# Reading a Binder Loop Against a Mixed Strand Surface

Protein-L-isoaspartate O-methyltransferase is a repair enzyme that acts on damaged, isomerized aspartates in other proteins. The patch considered here poses a mixed chemical problem. Exposed strands present a bulky tryptophan and several aliphatic side chains, while arginines, a lysine and aspartates sit around them. A binder has to cover the greasy part without stranding charges, and also satisfy the polar rim.

The binder is a 66-residue minibinder: a long N-terminal loop followed by helices. All structures and binding effects here are computed, not measured, and may be wrong.

Target sequence: MHAIALEHLVDVIGDGSHVLDIGSGSGYLSACFAKLVGPRGKVIGVDHIEELVNTSIVNVRKQNADLLSSGRLHLFVADGRLGWPTAAPYQAIHVGAASEKLPRTLVDQLAPGGRMVIPVGAYNQQFLQIDKMPNGDIVWRNLADVKYVPLTAKSLQMNGETA

Starting binder sequence: MDYYYIPKDWEGPPDTEEEMEELLRHTEKKRGKPFSPEERKRRMERFRKDLARRRKARAEAEGKNQ

A model of the two together, with the target as the first chain:
């Protein structure tokens, strides 16, 4: 998943890009994005589980403390379904947990020319690439068939903290 | 890889052949040209395989809940 996500997002990430990482977990992928966006870019990582966010901050500080102190990388406890509008629009959005339907709130936060990668479906998901064209049209393609367990009280939802 | 243009109210991969046909027609309109009959057939065949796989997975999950 991480390798496929990086492979398909790297082409839309450049110096000064804004990147949203939903389901930031350990912080590993968020830190990778933060290195790609450069000093004028910004990465917002969100996870609904406070302990994971706290651990991710510790992890990033071990070898990449400058990403946090410079403000290039922010890691928050938040409902990922809402995105993070204050740093929108994003050149890249990564969603690391399954969504039953395409979350239009996140599509709306994509910049023209931006790309989102996201698993969509209830039981047997497709890992989709969603591109917003310069004229605002949205295109999709399937990157891989994947099997995520449906989240019962989880991670990218408004109430993910209650799991 | 096959690209498709997303209609305004699209919620995810099509669940029926009719929805897939609508998606193909929408994509042809946005492209400004129709797919060849061969390309349309190939895309529809791929969709049918994908749909069968998704429906099987759903049925297995619902059977486990009984």
């Amino acid at each position: 998943m991480h390798a496929i996500a990086l492979e398909h997002l790297v082409d839309v990430i450049g110096d000064g890009s804004h990147v949203l990482d939903i389901g930031s977990g350990s912080g590993y992928l968020s830190a990778c994005f933060a290195k790609l966006v450069g000093p004028r870019g910004k990465v917002i990582g969100v996870d609904h589980i406070e302990e994971l966010v706290n651990t991710s901050i510790v992890n990033v500080r071990k070898q990449n403390a400058d990403l946090l102190s410079s403000g290039r990388l922010h890691l928050f406890v938040a409902d990922g379904r809402l995105g993070w509008p204050t740093a929108a629009p994003y050149q890249a959005i990564h969603v690391g947990a399954a969504s039953e339907k395409l979350p239009r709130t996140l599509v709306d936060q994509l910049a023209p020319g931006g790309r989102m990668v996201i698993p969509v479906g209830a039981y047997n998901q497709q890992f989709l690439q969603i591109d917003k064209m310069p004229n605002g049209d949205i295109v999709w393609r399937n990157l891989a068939d994947v099997k995520y367990v449906p989240l019962t009280a989880k991670s990218l939802q408004m109430n993910g903290e209650t799991a | 890889m096959d690209y498709y243009y997303i209609p305004k109210d699209w919620e995810g991969p099509p669940d029926t052949e009719e929805e897939m046909e609508e998606l193909l027609r929408h994509t042809e309109k946005k492209r400004g040209k129709p797919f060849s009959p061969e390309e349309r057939k190939r895309r529809m065949e791929r969709f049918r395989k994908d749909l069968a796989r998704r429906r099987k997975a759903r049925a297995e999950a619902e059977g486990k809940n009984q």

In the starting model, the binder's loop runs along the target's strand residues 137–141. Binder Y4 and I6 pair with target W140 and I138 through backbone hydrogen bonds. W10 and P13 cover target L128 and W140, E11 forms a salt bridge with target K101, and R53 on the second helix forms one with target D145.

## 1. I6L

The first change is in the binder's loop. I6 lies against target I138, V139 and W140, and its backbone hydrogen-bonds with that of I138.

With leucine here, predicted affinity is higher, and I6L joins the parent. L6 keeps the backbone pairing and its contacts with I138 and W140, but not V139. W10 loses its contacts with L102 and W140, so the contact list alone doesn't explain the gain. Leucine's different branching may simply suit this surface better.

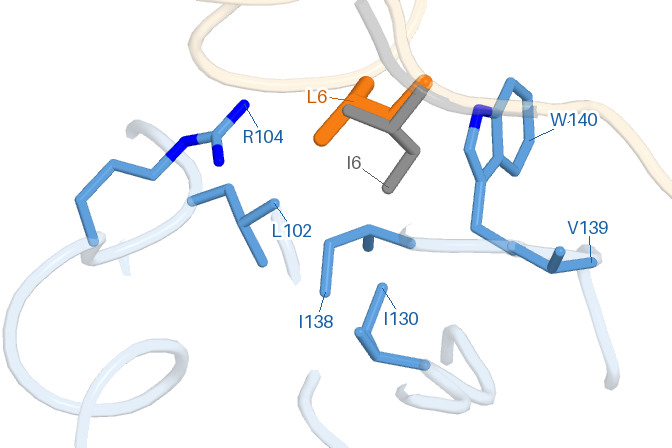
I6L in close-up, with the old side chain in gray, the new one in orange, and target residues including L102, R104, I138 and W140 in blue. Only one of the repeated predictions is pictured each time, with dashes for its possible hydrogen bonds; the text follows the consensus of the predictions, so the two can differ.

## 2. D2Q

D2 sits near the start of the loop, at the margin of target W140 and R141. Glutamine keeps the polarity but removes the negative charge.

The variant is predicted to bind more weakly, so the parent keeps D2. Q2 occupies the same marginal position, while A57, far along the chain, loses its contact with target N124. Losing a negative charge near the positive R141 may contribute.

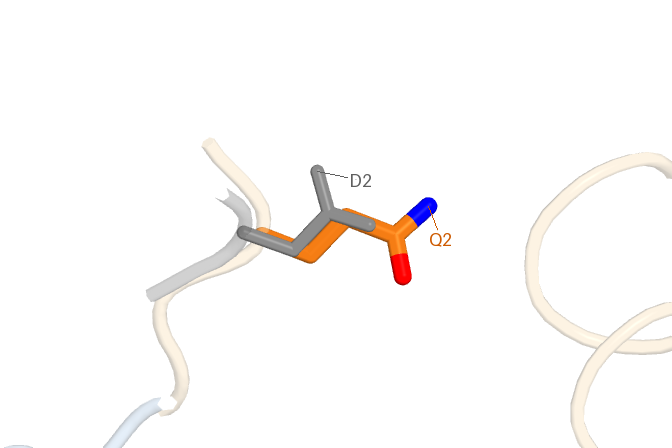
D2Q in close-up, where no target residue is close enough to be drawn.

## 3. Y4Q

Y4 rests its ring on target W140 and shares a backbone hydrogen bond with it. This change replaces the aromatic ring with a polar amide.

The modelled interface deteriorates badly, and Y4 stays. Q4 has no reliably modelled placement, so its contacts can't be read. A likely reason is that glutamine offers W140 much less nonpolar surface than tyrosine does.

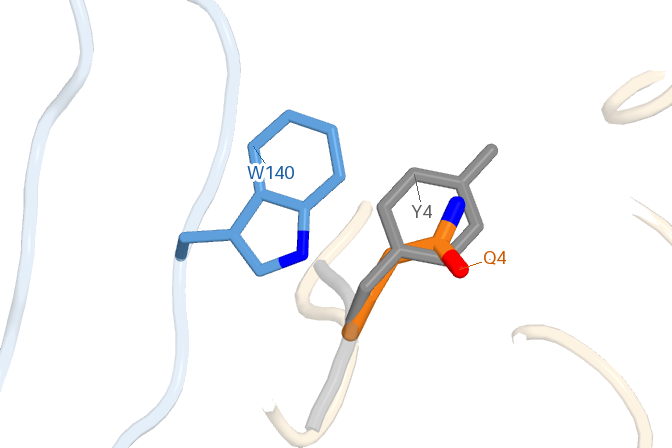
Y4Q in close-up, with target residue W140.

## 4. W10F

Since I6L, W10 has only grazed target R104. Phenylalanine is a smaller aromatic at the same point in the loop.

This variant is predicted to stabilize the complex, and W10F is carried forward alongside I6L. F10 lies against target L102 and W140, and its backbone hydrogen-bonds to R104, as does that of neighboring K8. Binder D50 also no longer sits close to the like-charged D145. The smaller ring may be easier to accommodate between L102 and W140.

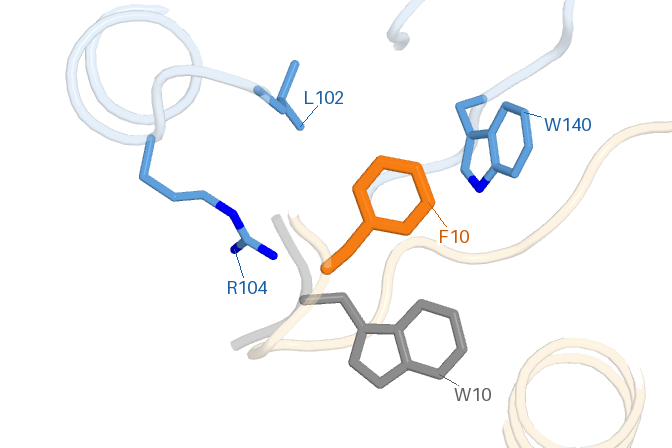
W10F in close-up, with target residues L102, R104 and W140.

## 5. Y3V

Y3 hydrogen-bonds to target Q129 and R141 and lies against V139 and R141. Valine can't form those side-chain hydrogen bonds.

Predicted affinity is essentially unchanged, and the parent keeps Y3. V3 still touches V139 and R141, although F10 loses its backbone hydrogen bond to R104. The retained nonpolar contact may make up for much of what the hydroxyl provided.

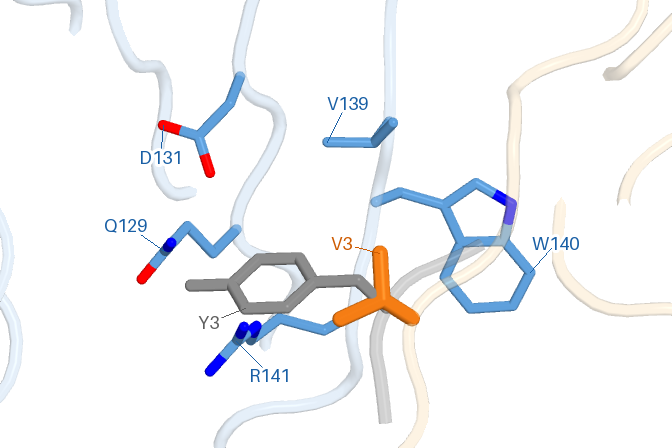
Y3V in close-up, with target residues including Q129, V139, W140 and R141.

## 6. M1W

M1, at the very end of the chain, leans on target R141. Tryptophan puts a much larger aromatic group there.

The variant is predicted to bind more weakly, and M1 remains. W1 still rests on R141 and no other contact changes, so the contacts don't account for the loss. The extra bulk may be a poor fit at this edge.

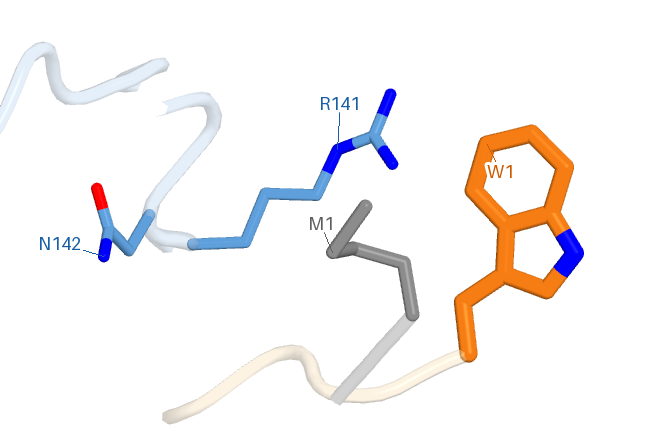
M1W in close-up, with target residues R141 and N142.

## 7. M1Q

The same position now receives glutamine, which is polar and close to methionine in size. The residue it replaces is again the M1 that leans on target R141.

The modelled interface neither improves nor deteriorates appreciably, and the parent is unchanged. Q1 has no lasting contact with the target, and Y3 loses its hydrogen bond to Q129. The contact between M1 and R141 therefore seems dispensable in the model.

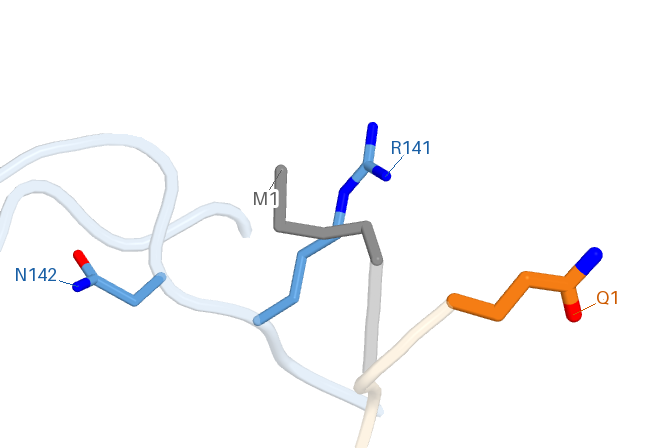
M1Q in close-up, with target residues R141 and N142.

## 8. P14H

P14 follows P13 in the loop and sits against target W140. Histidine is more polar and lacks proline's rigid ring.

This change is predicted to destabilize the complex strongly, and P14 stays. H14 only skims W140. Nearby, L6 loses its contact with target R104, and P7 and F10 lose their backbone hydrogen bonds to that residue. Proline's stiffness may help to hold this stretch of loop in place.

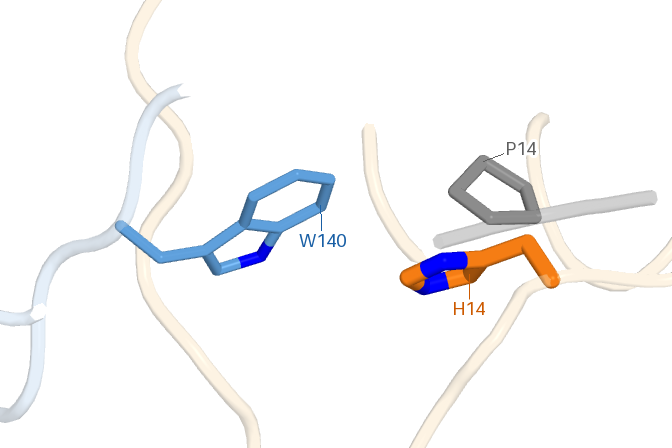
P14H in close-up, with target residue W140.

## 9. Y4L

Position 4 comes up again, this time with leucine replacing the tyrosine that covers target W140. The side chain stays nonpolar but loses its aromatic ring.

Predicted affinity is lower, though the drop is smaller than with glutamine, and Y4 is kept. L4 retains both the backbone hydrogen bond and the contact with W140, but L23 on the first helix no longer touches that tryptophan. An aromatic ring may simply cover W140 better than an aliphatic chain.

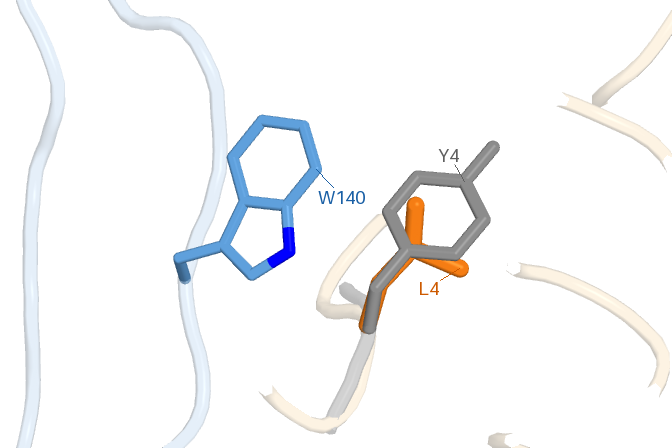
Y4L in close-up, with target residue W140.

## 10. H26Y

H26 is on the first helix and has no lasting contact with the target. Tyrosine is larger and more hydrophobic.

The variant is predicted to bind more tightly, and H26Y joins I6L and W10F in the parent. Y26 doesn't touch the target either. The new contacts come from R54 on the second helix, which gains a hydrogen bond to target Q126 and a salt bridge with D145. Any benefit is probably indirect, perhaps through the binder's own packing, but the contacts don't show how.

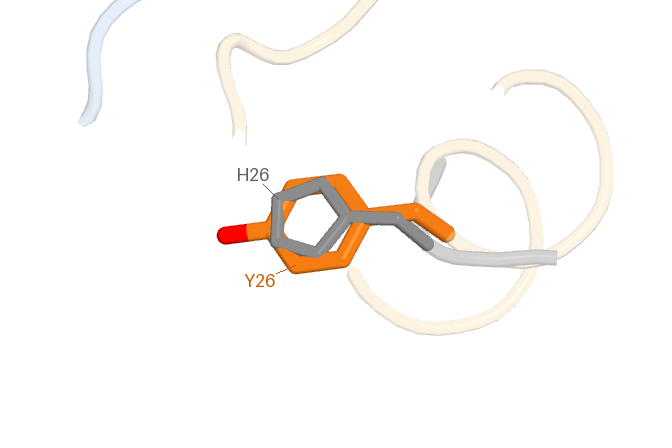
H26Y in close-up, where no target residue is close enough to be drawn.

## 11. K8E

K8 meets target R104 through a hydrogen bond from its backbone. Glutamate reverses the side chain's charge.

The change is predicted to be neutral, so K8 stays. E8 keeps the same backbone hydrogen bond. The side chain's charge seems to matter little here, even beside an arginine.

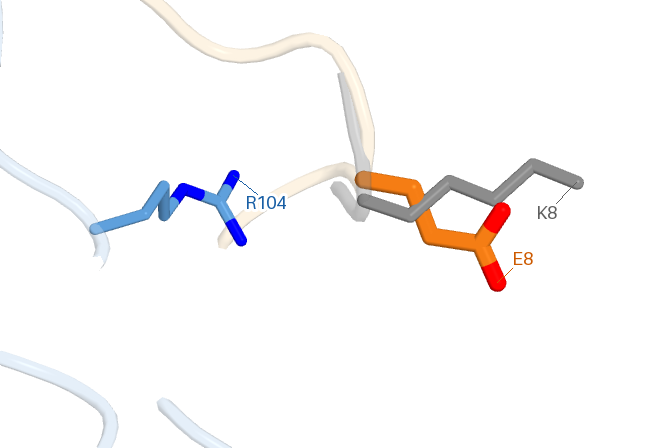
K8E in close-up, with target residue R104.

## 12. K30H

K30, on the first helix, forms a salt bridge with target D137. Histidine is shorter and carries less positive charge at neutral pH.

The predicted effect is again close to nil, and the parent retains K30. H30 makes no lasting contact, so the salt bridge is gone. In this model, that charge pair appears to add little net stability.

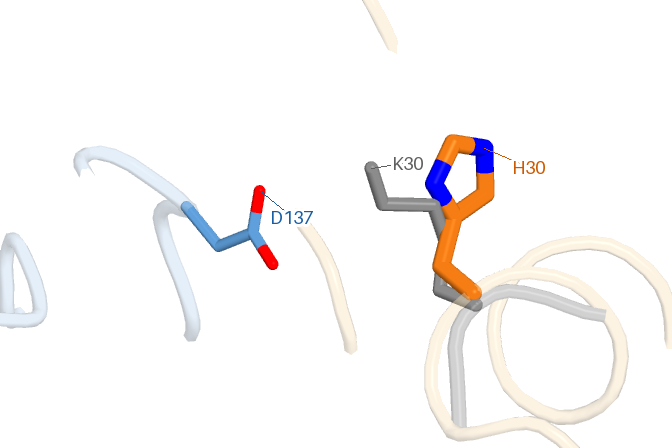
K30H in close-up, with target residue D137.

## 13. E11D

E11 forms a salt bridge with target K101, lies against its side chain, and pairs backbone to backbone with L102. Aspartate keeps the charge on a shorter side chain.

The modelled interface deteriorates, and E11 stays. D11 preserves every one of those contacts, but others slip: Y3 loses its hydrogen bond to R141, F10 its contact with L102, and R54 its hydrogen bond to Q126. The shorter side chain may reach K101 only at some cost to the surrounding loop.

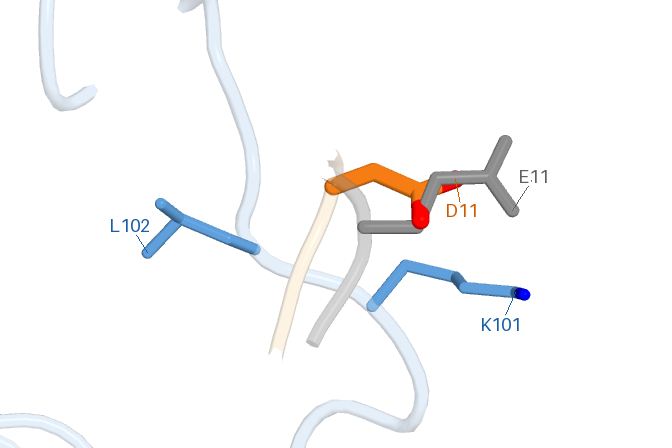
E11D in close-up, with target residues K101 and L102.

## 14. P13E

P13 covers target Q126, L128 and W140. Glutamate brings a flexible, negatively charged side chain to that spot.

The variant is predicted to bind far more weakly, and P13 remains. E13 only brushes Q126 and L128 and loses W140, while Y3 loses both of its side-chain hydrogen bonds and L6 its contact with L102. A charge is probably costly to bury against L128 and W140.

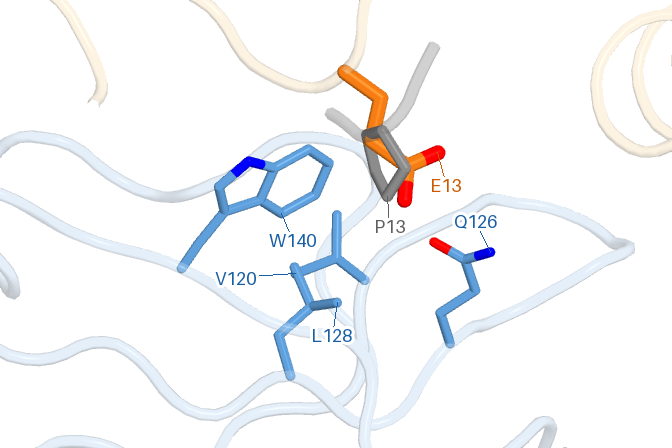
P13E in close-up, with target residues V120, Q126, L128 and W140.

## 15. R58K

R58, on the second helix, comes only marginally near target N124. Lysine keeps the positive charge.

Predicted affinity hardly moves, and R58 stays. K58 settles against target Y123, while R54 loses its hydrogen bond and contact with Q126. The gain and the loss may roughly cancel.

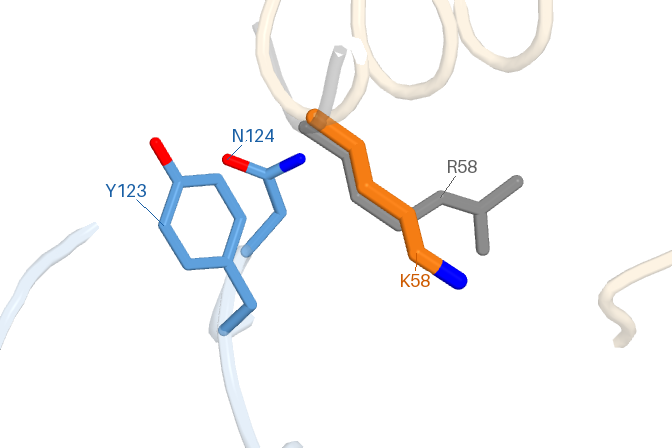
R58K in close-up, with target residues Y123 and N124.

## 16. L6V

The last change returns to position 6, where L6 touches target L102, R104, I138 and W140 and pairs with the backbone of I138. Valine is shorter and branches nearer the backbone.

This is predicted to destabilize the complex severely, and L6 stays. V6 keeps the backbone pairing and touches I138, V139 and W140, but not L102 or R104. R54 also loses its hydrogen bond to Q126 and its salt bridge with D145. Valine probably has too little reach to replace leucine.

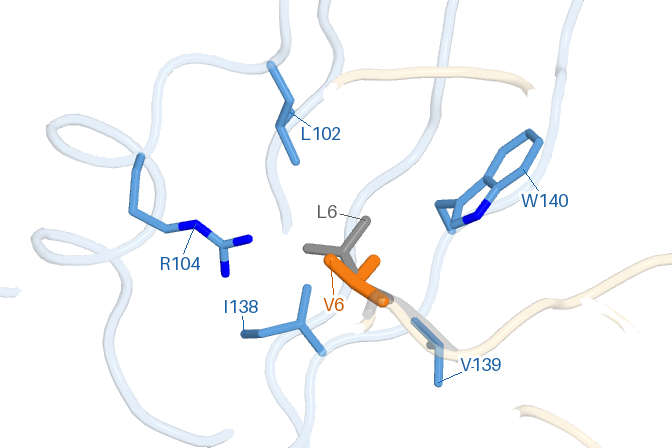
L6V in close-up, with target residues L102, R104, I138, V139 and W140.

## The resulting design

The best design overall is the parent carrying I6L + W10F + H26Y, and its predicted affinity is far higher than that of the starting binder.

Final binder sequence: MDYYYLPKDFEGPPDTEEEMEELLRYTEKKRGKPFSPEERKRRMERFRKDLARRRKARAEAEGKNQ

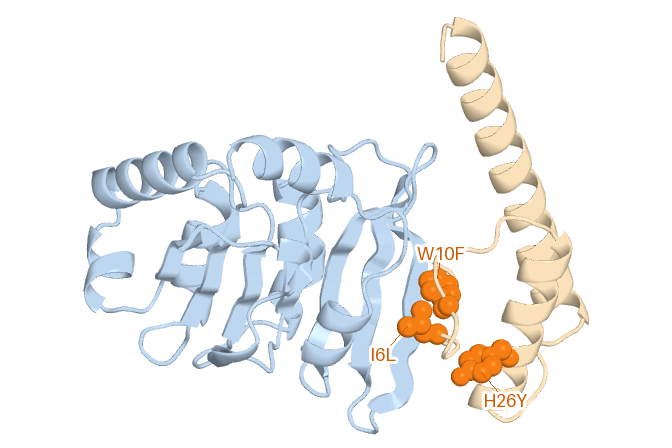
The whole final complex, with the target in pale blue, the binder in pale orange, and the side chains that differ from the start as orange spheres.

## What this target wants from a binder

The predictions favor a loop that runs along target residues 137–141 and covers W140 with nonpolar side chains. Position 4 favors an aromatic: leucine is weaker there, and glutamine much weaker. Position 6 favors leucine over both isoleucine and valine, and position 10 favors phenylalanine over tryptophan. Prolines look valuable at 13 and 14, where a charged and a polar replacement, respectively, are each predicted to be very costly.

Around that core, position 11 favors glutamate facing K101, and even the shorter aspartate is worse. Position 2 favors aspartate over glutamine. The rim is more forgiving: the changes tried at 3, 8, 30 and 58 are roughly neutral, as is glutamine at position 1, though tryptophan there is not.

Tyrosine at position 26 is favored without touching the target, a reminder that residues outside the interface can matter. What to avoid is clearest near W140: polar or charged side chains in place of the nonpolar ones that cover it.